Designing a minibinder against a cupin domain

A leucine sits in a short helix near the end of our target, a bacterial cupin domain-containing protein. The starting design, an 80-residue minibinder, meets that leucine with its first helix and fourth strand, and the same strand pairs with the target's N-terminal strand. Every structure and outcome here is a computed prediction, and none has been checked by experiment.

Target sequence: MVVEFRFAEKGAEGKLHHHPHIQSTYVKSGRFEFSVDGEKTIVKAGDSFVIPSNVVHGCVCLEPGELIDSFTPRRDDFLV

Starting binder: QSITQIIRDGNLQIEFRVEDGKVIATLTLTKPKPLTSKQIRRFKRLVRRKARENGLSLDDVILIFELTKETSKYFAPFIQ

The two are predicted to dock like this:
């Protein structure tokens, strides 16, 4: 299971949250400001990073684009 | 020729595509308001059913969330 977040416009947000799943994020396109454990970083197309279990994170879209997320373990809570 | 199926449940629109051994479900909110528990449960059931009907597993599911400035915060219940 792959999860994509398509941000249609500047200012669209991925709300701050946390989960027990380890998250791998790939920036397919666009530019985003990520907050990870309170630390802000600008990421762009081609960048990737890992968010550890239960770390609070979120983002703001700076340039429209897509994030591709995968999780360990699988995020069955999206579908079950 | 993978014809899409579009299902609308209030402000939640779900577009299904089946191609290349994947079930692709694209979610859009047509109005900036919260989703009900019933809408969330129905979405999960529809995705699982689409996978089963095509002989596919949840590993073969791609979820695409379309986020706008006005609607992105209302996807939080899915991302809990």
């Amino acid at each position: 299971m792959v999860v994509e977040f398509r941000f249609a416009e500047k200012g669209a947000e991925g709300k701050l949250h946390h989960h027990p799943h380890i998250q791998s994020t790939y920036v397919k396109s666009g530019r985003f400001e990520f907050s990870v454990d309170g630390e802000k970083t600008i990421v762009k197309a081609g960048d990737s990073f890992v968010i550890p279990s239960n770390v609070v994170h979120g983002c703001v879209c700076l340039e429209p684009g897509e994030l591709i997320d995968s999780f360990t373990p699988r995020r069955d809570d999206f579908l079950v | 020729q993978s014809i899409t199926q579009i299902i609308r449940d209030g402000n939640l629109q779900i577009e299904f595509r089946v191609e290349d051994g994947k079930v692709i479900a694209t979610l859009t909110l047509t109005k900036p308001k919260p989703l009900t528990s019933k809408q969330i449960r129905r979405f999960k059931r529809l995705v699982r059913r689409k996978a089963r009907e095509n002989g596919l597993s949840l590993d073969d599911v791609i979820l695409i969330f379309e986020l706008t400035k006005e609607t992105s915060k209302y996807f939080a219940p899915f991302i809990q």

Each mutant of the binder is built from, and compared with, the best design so far, which we call the reference.

Binder Leu58 rests against target Arg74 and Leu79, binder Asp59 bonds to target Met1 and Arg74, and binder Leu63 touches target Phe78 and Leu79. Do L58W, D59W and L63V together strengthen the hold? No, predicted binding gets far weaker. Both tryptophans find contacts, but the Arg74 salt bridge and Met1 backbone bond disappear, and Val63 falls short of the target's helix. Any of these losses may contribute.

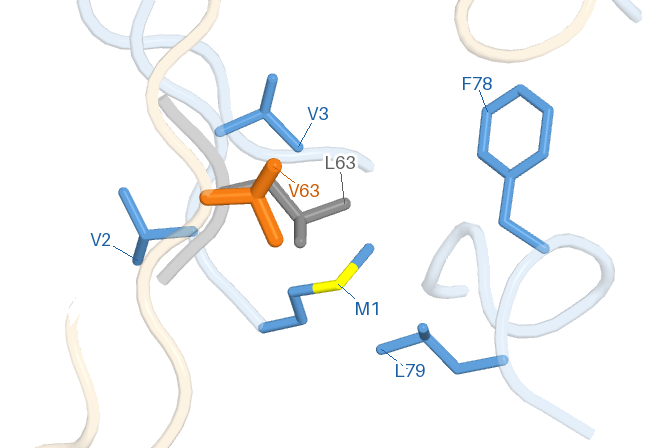
L63V near target Met1, Val2, Val3, Phe78 and Leu79, with the old side chain gray, the new one orange and target residues blue. Throughout, dashed lines are the polar contacts of just the one model drawn; the text counts only contacts that most of the models share.

Glu70, in a binder loop, only grazes target Glu9. Is the E70P mutant a stronger binder? No, it is modelled as weaker. Proline grazes the same residue, but among other changes the binder's helix loses some contact with target Leu79. Proline's rigidity may alter how the binder sits.

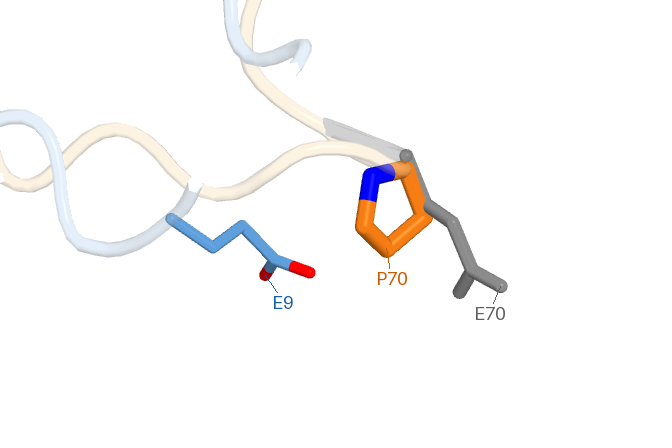
E70P beside target Glu9.

Phe65, on the binder's pairing strand, lies against target Val3, Phe5 and Phe78. Is F65K predicted to bind more strongly? No, it appears to bind more weakly. Lysine keeps the backbone bonds and still reaches Val3 and Phe5, though not Phe78. Its charge probably suits this oily patch poorly.

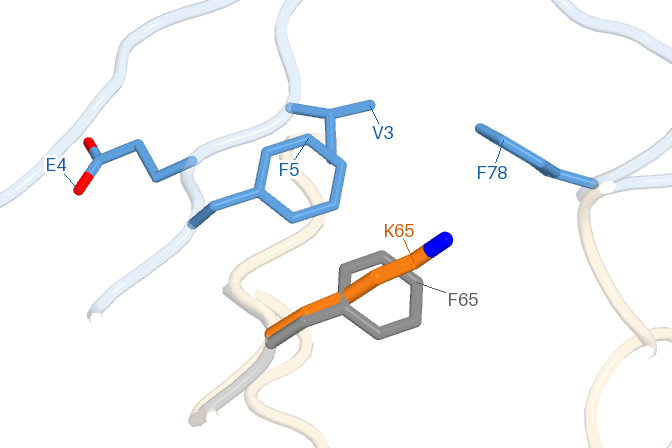
F65K with target Val3, Glu4, Phe5 and Phe78.

Binder Lys31 occupies a loop with no lasting target contact. What does K31S do to binding? The prediction is essentially unchanged, and the reference stays. Serine makes no lasting contact either, which probably explains the indifference.

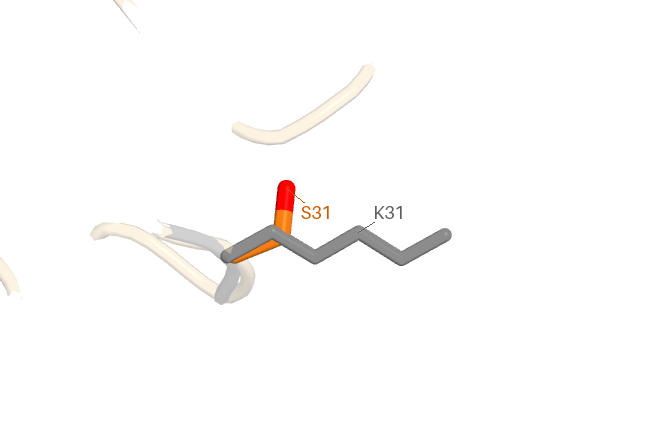
K31S, with no target residue close enough to draw.

On the binder's strand, Val61 touches target Leu79 and Glu66 forms a salt bridge with target Arg6, while the binder's loop residue Ala76 brushes target Lys15. Are V61I, E66N and A76S an improvement over the reference? Yes, a predicted improvement, and all three carry forward. Ile61 keeps valine's contacts, Ser76 settles against Lys15, and Asn66 gives up the salt bridge. The larger isoleucine may fit Leu79 better, but we cannot apportion credit.

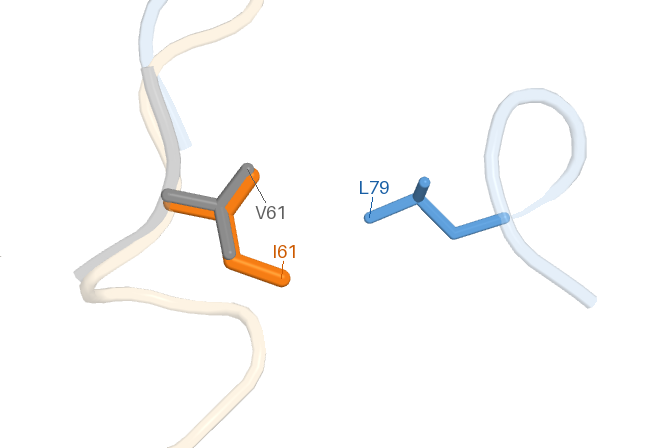
V61I beside target Leu79.

Binder Ser72 hydrogen-bonds from its loop to the backbone of target Glu13. Does S72T tighten the grip? No, computed binding stays roughly where it was, so we keep serine. Threonine only skims target Ala12 and Glu13, suggesting that the hydrogen bond is worth little.

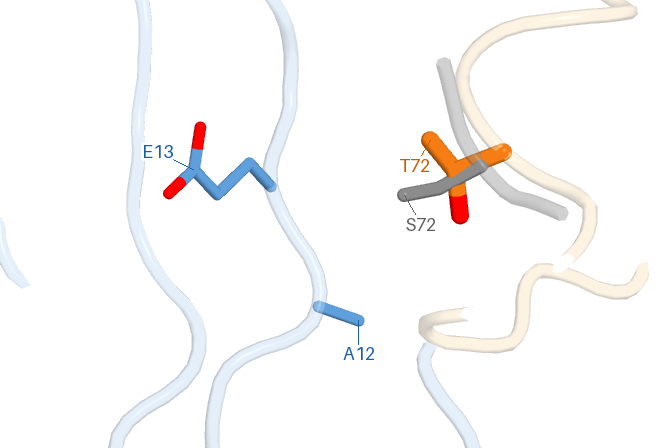
S72T near target Ala12 and Glu13.

Phe16, on the binder's second strand, has no persistent target contact, while binder Ile79 touches target Phe5 and makes a backbone hydrogen bond to target Arg75. Is the mutant with F16L and I79Q a stronger binder? Yes, it is predicted to be stronger and becomes the reference. Gln79 keeps that bond and lies against target His17, perhaps a suitable neighbour for a polar amide. Leu16 could also help indirectly.

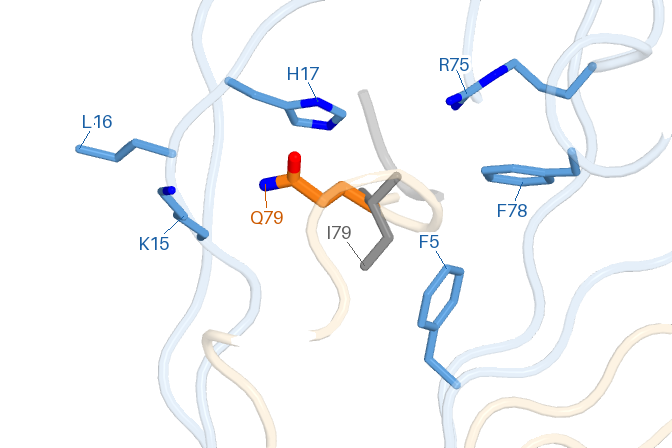
I79Q among target Phe5, His17, Arg75 and Phe78.

Binder Leu58 and Leu63 both meet target Leu79, and binder Lys69 lies along target Glu9 and Gly11. Are L58F, L63H and K69R predicted to give stronger binding? No, it appears far weaker. The mutant cannot be placed reliably, so its contacts are unknown. A polar histidine in the nonpolar space around position 63 is one suspect.

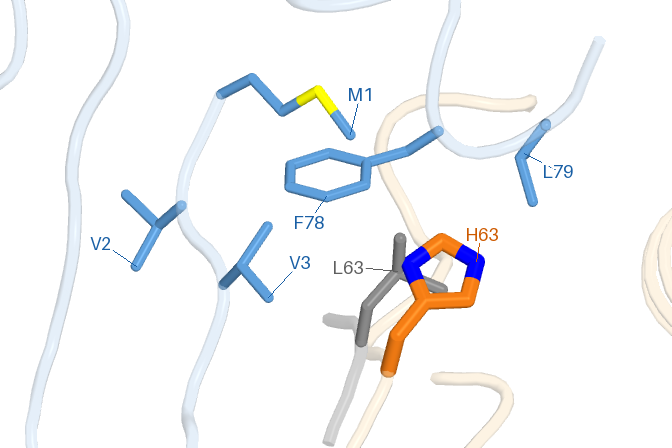
L63H with target Met1, Val2, Val3, Phe78 and Leu79.

Binder Phe65 and Leu67 together cover target Val3, Phe5 and Phe7, and binder Thr68 brushes the following target loop. How do F65L, L67E and T68N affect binding? It is severely impaired in the prediction, with no dependable bound arrangement. Shrinking one hydrophobic side chain and charging another plausibly spoils that cover.

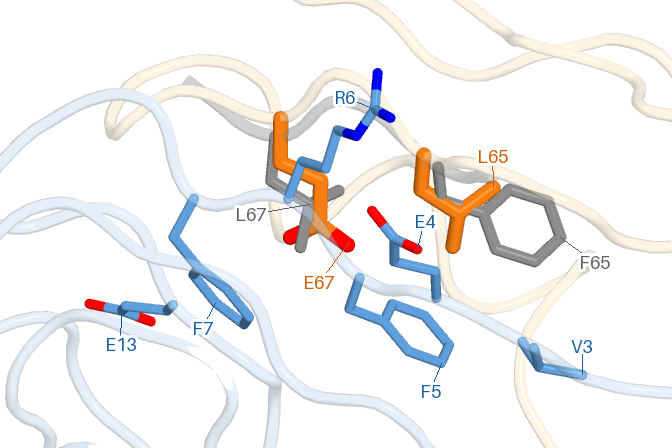
L67E and F65L, overlaid on the reference pose, with target Val3, Phe5 and Phe7.

Phe75, in the binder's C-terminal loop, makes no sustained contact with the target. Is F75M an improvement over the reference? Yes, a computed improvement, and we carry it forward. Methionine makes no sustained contact either, and binder Leu58 loses touch with target Leu79. The contacts do not explain this gain.

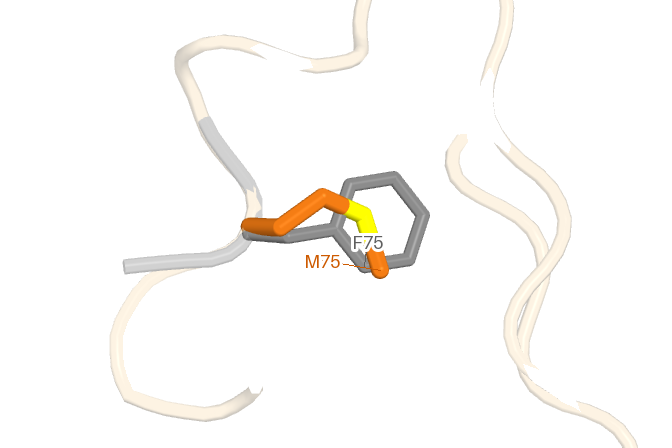
F75M, with no target residue close enough to draw.

Binder Phe65 rests on target Val3 and Phe5, and the binder's Phe78 meets the target's own Phe78. Do F65Y and F78K strengthen the hold? No, modelled binding gets much weaker. The binder shifts, with Tyr65 hydrogen-bonding to the backbone of target Phe78 and Lys78 touching target Val80. Binder Lys44 and Val47 come off target Leu79, so the new bond may be bought at the cost of helix packing.

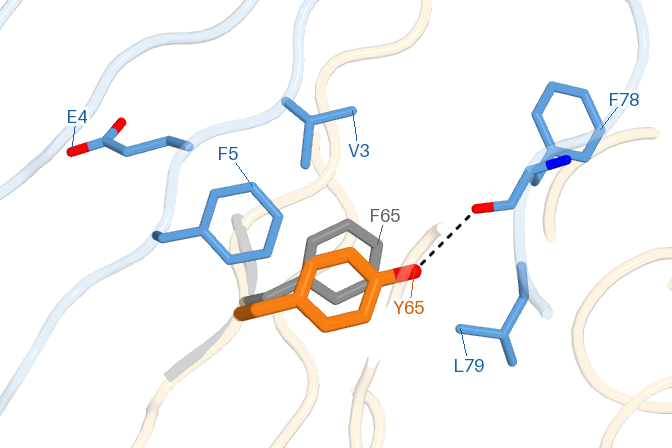
F65Y with target Val3, Phe5, Phe78 and Leu79.

Binder Leu63 nestles among target Val3, Phe78 and Leu79, sharing Val3 with binder Phe65. Is the mutant with L63Y and F65I a stronger binder? No, it is predicted to be far weaker, and no trustworthy pose emerges. Tyrosine may crowd the leucine's space, and branched isoleucine may replace a flat ring poorly.

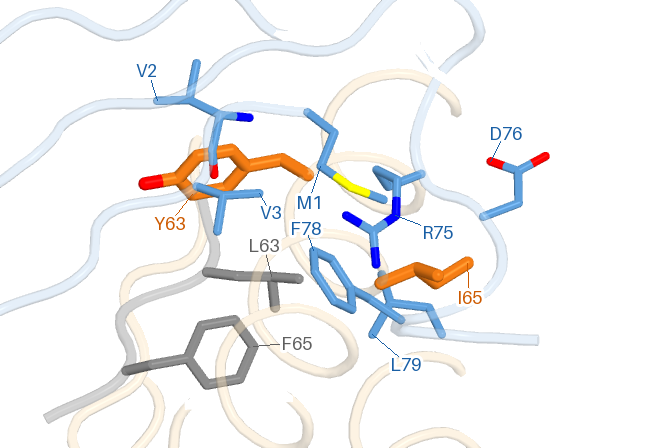
L63Y and F65I, overlaid on the reference pose, with target Val3, Phe78 and Leu79.

Take the same two binder residues on the same hydrophobic patch. Are L63F and F65N predicted to give stronger binding? No, it appears much weaker. Phe63 keeps leucine's packing partners but loses the backbone bond to target Val2, and Asn65 lets go of target Val3. Extra bulk may pry the strands apart while the small amide leaves the patch less covered.

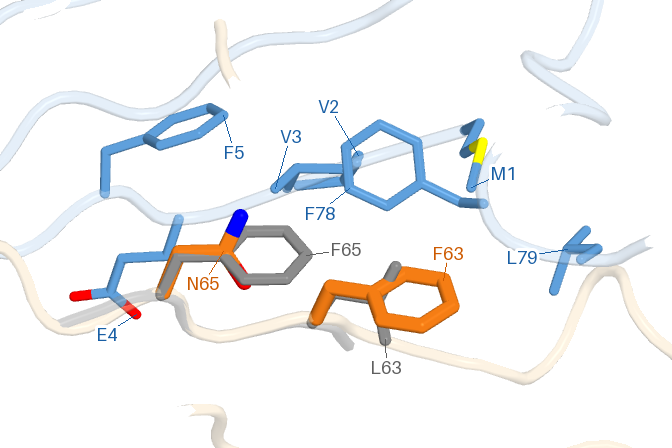
L63F and F65N with target Val2, Val3, Phe5, Phe78 and Leu79.

Leu67, at the end of the binder's strand, leans on target Phe5 and Phe7. What is the outcome of L67D? Predicted binding is impaired. Aspartate retains the backbone bonds to target Arg6 and Ala8 and still touches Phe7, but loses Phe5. A short, charged side chain is probably a poor partner for these rings.

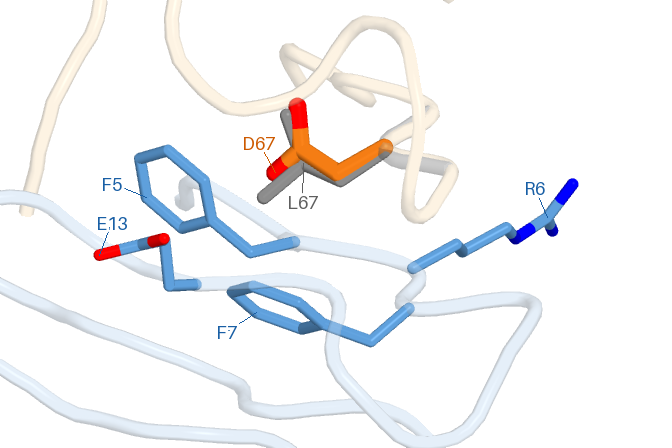
L67D near target Phe5, Arg6, Phe7 and Glu13.

Binder Leu58, Ile61 and Lys69 touch target Arg74, Leu79 and Glu9, respectively. Are L58E, I61M and K69L an improvement over the reference? No, they are a large predicted step backward. The binder moves, none of the new residues holds a target contact, and binder Lys44 loses its hydrogen bonds to the target's tail. Disturbing both ends of the strand at once may be responsible.

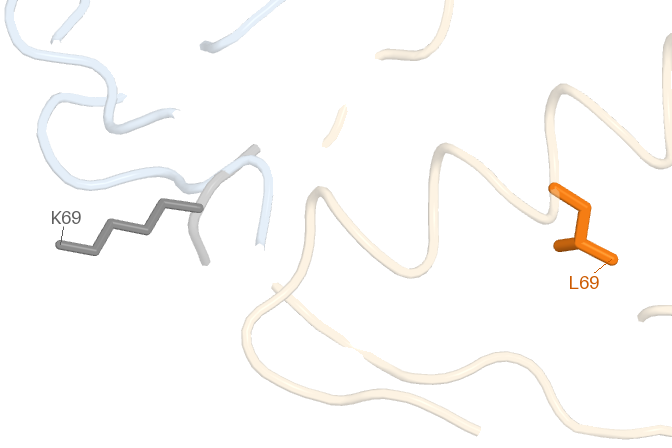
K69L, with the reference binder overlaid on the mutant's pose and no target residue close enough to draw.

Binder Ile64 lies across target Glu4 and Arg6, binder Ser72 meets target Ala12 and Glu13, and binder Pro77 skims target Arg75 and Phe78. Do I64K, S72F and P77E strengthen the hold? No, computed binding gets far weaker. Lys64 gains a salt bridge to Glu4, Phe72 moves to target Phe5 and Phe7, and Glu77 stays clear. These gains may be outweighed by lost helix packing on target Leu79 and the lost backbone bond to target Met1.

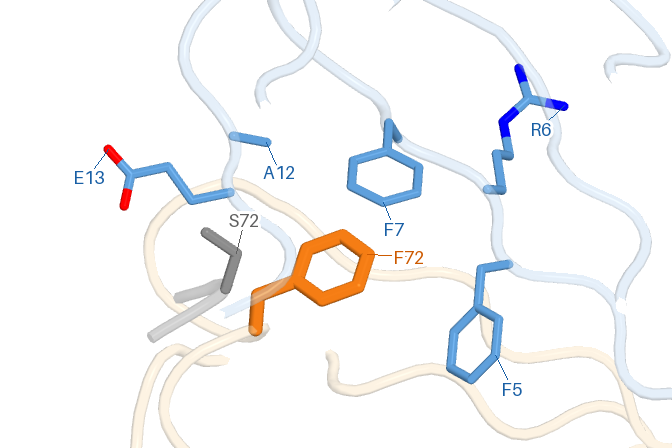
S72F with target Phe5, Phe7, Ala12 and Glu13.

The best design overall carries F16L, V61I, E66N, F75M, A76S and I79Q. It is predicted to bind far better than the start, with a confidently modelled interface.

Final binder: QSITQIIRDGNLQIELRVEDGKVIATLTLTKPKPLTSKQIRRFKRLVRRKARENGLSLDDIILIFNLTKETSKYMSPFQQ

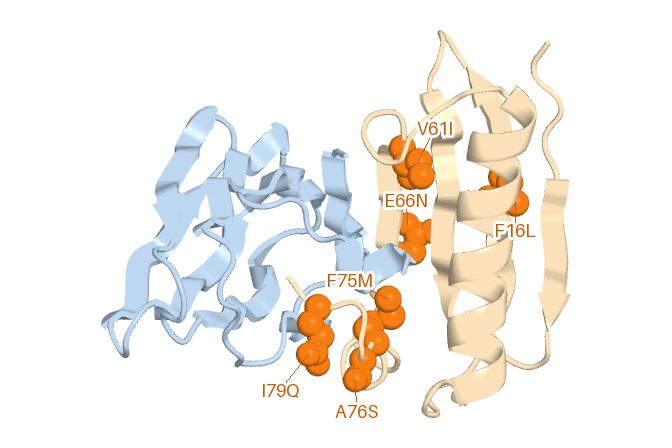
The final complex, with the target pale blue, the binder pale orange and side chains that differ from the start as orange spheres.

What, then, does this target want? The predictions favor a binder strand that hydrogen-bonds along the backbone of target Val2, Glu4, Arg6 and Ala8 and presents alternating hydrophobic side chains. Binder Ile61 and Leu63 meet target Leu79, while binder Phe65 and Leu67 cover target Val3, Phe5 and Phe7. Single substitutions argue against lysine at 65 and aspartate at 67. Every replacement of Leu63 also fares badly, though always alongside other changes.

Around that strand, the favored designs keep binder Lys44, Val47 and Arg48 against target Leu79, and an acidic Asp59 paired with target Arg74. The best also has a polar tail, with binder Gln79 and Gln80 engaging target His17. The predictions discourage charge on the strand's hydrophobic face, proline at binder position 70, and new polar contacts that come at the expense of packing around target Leu79.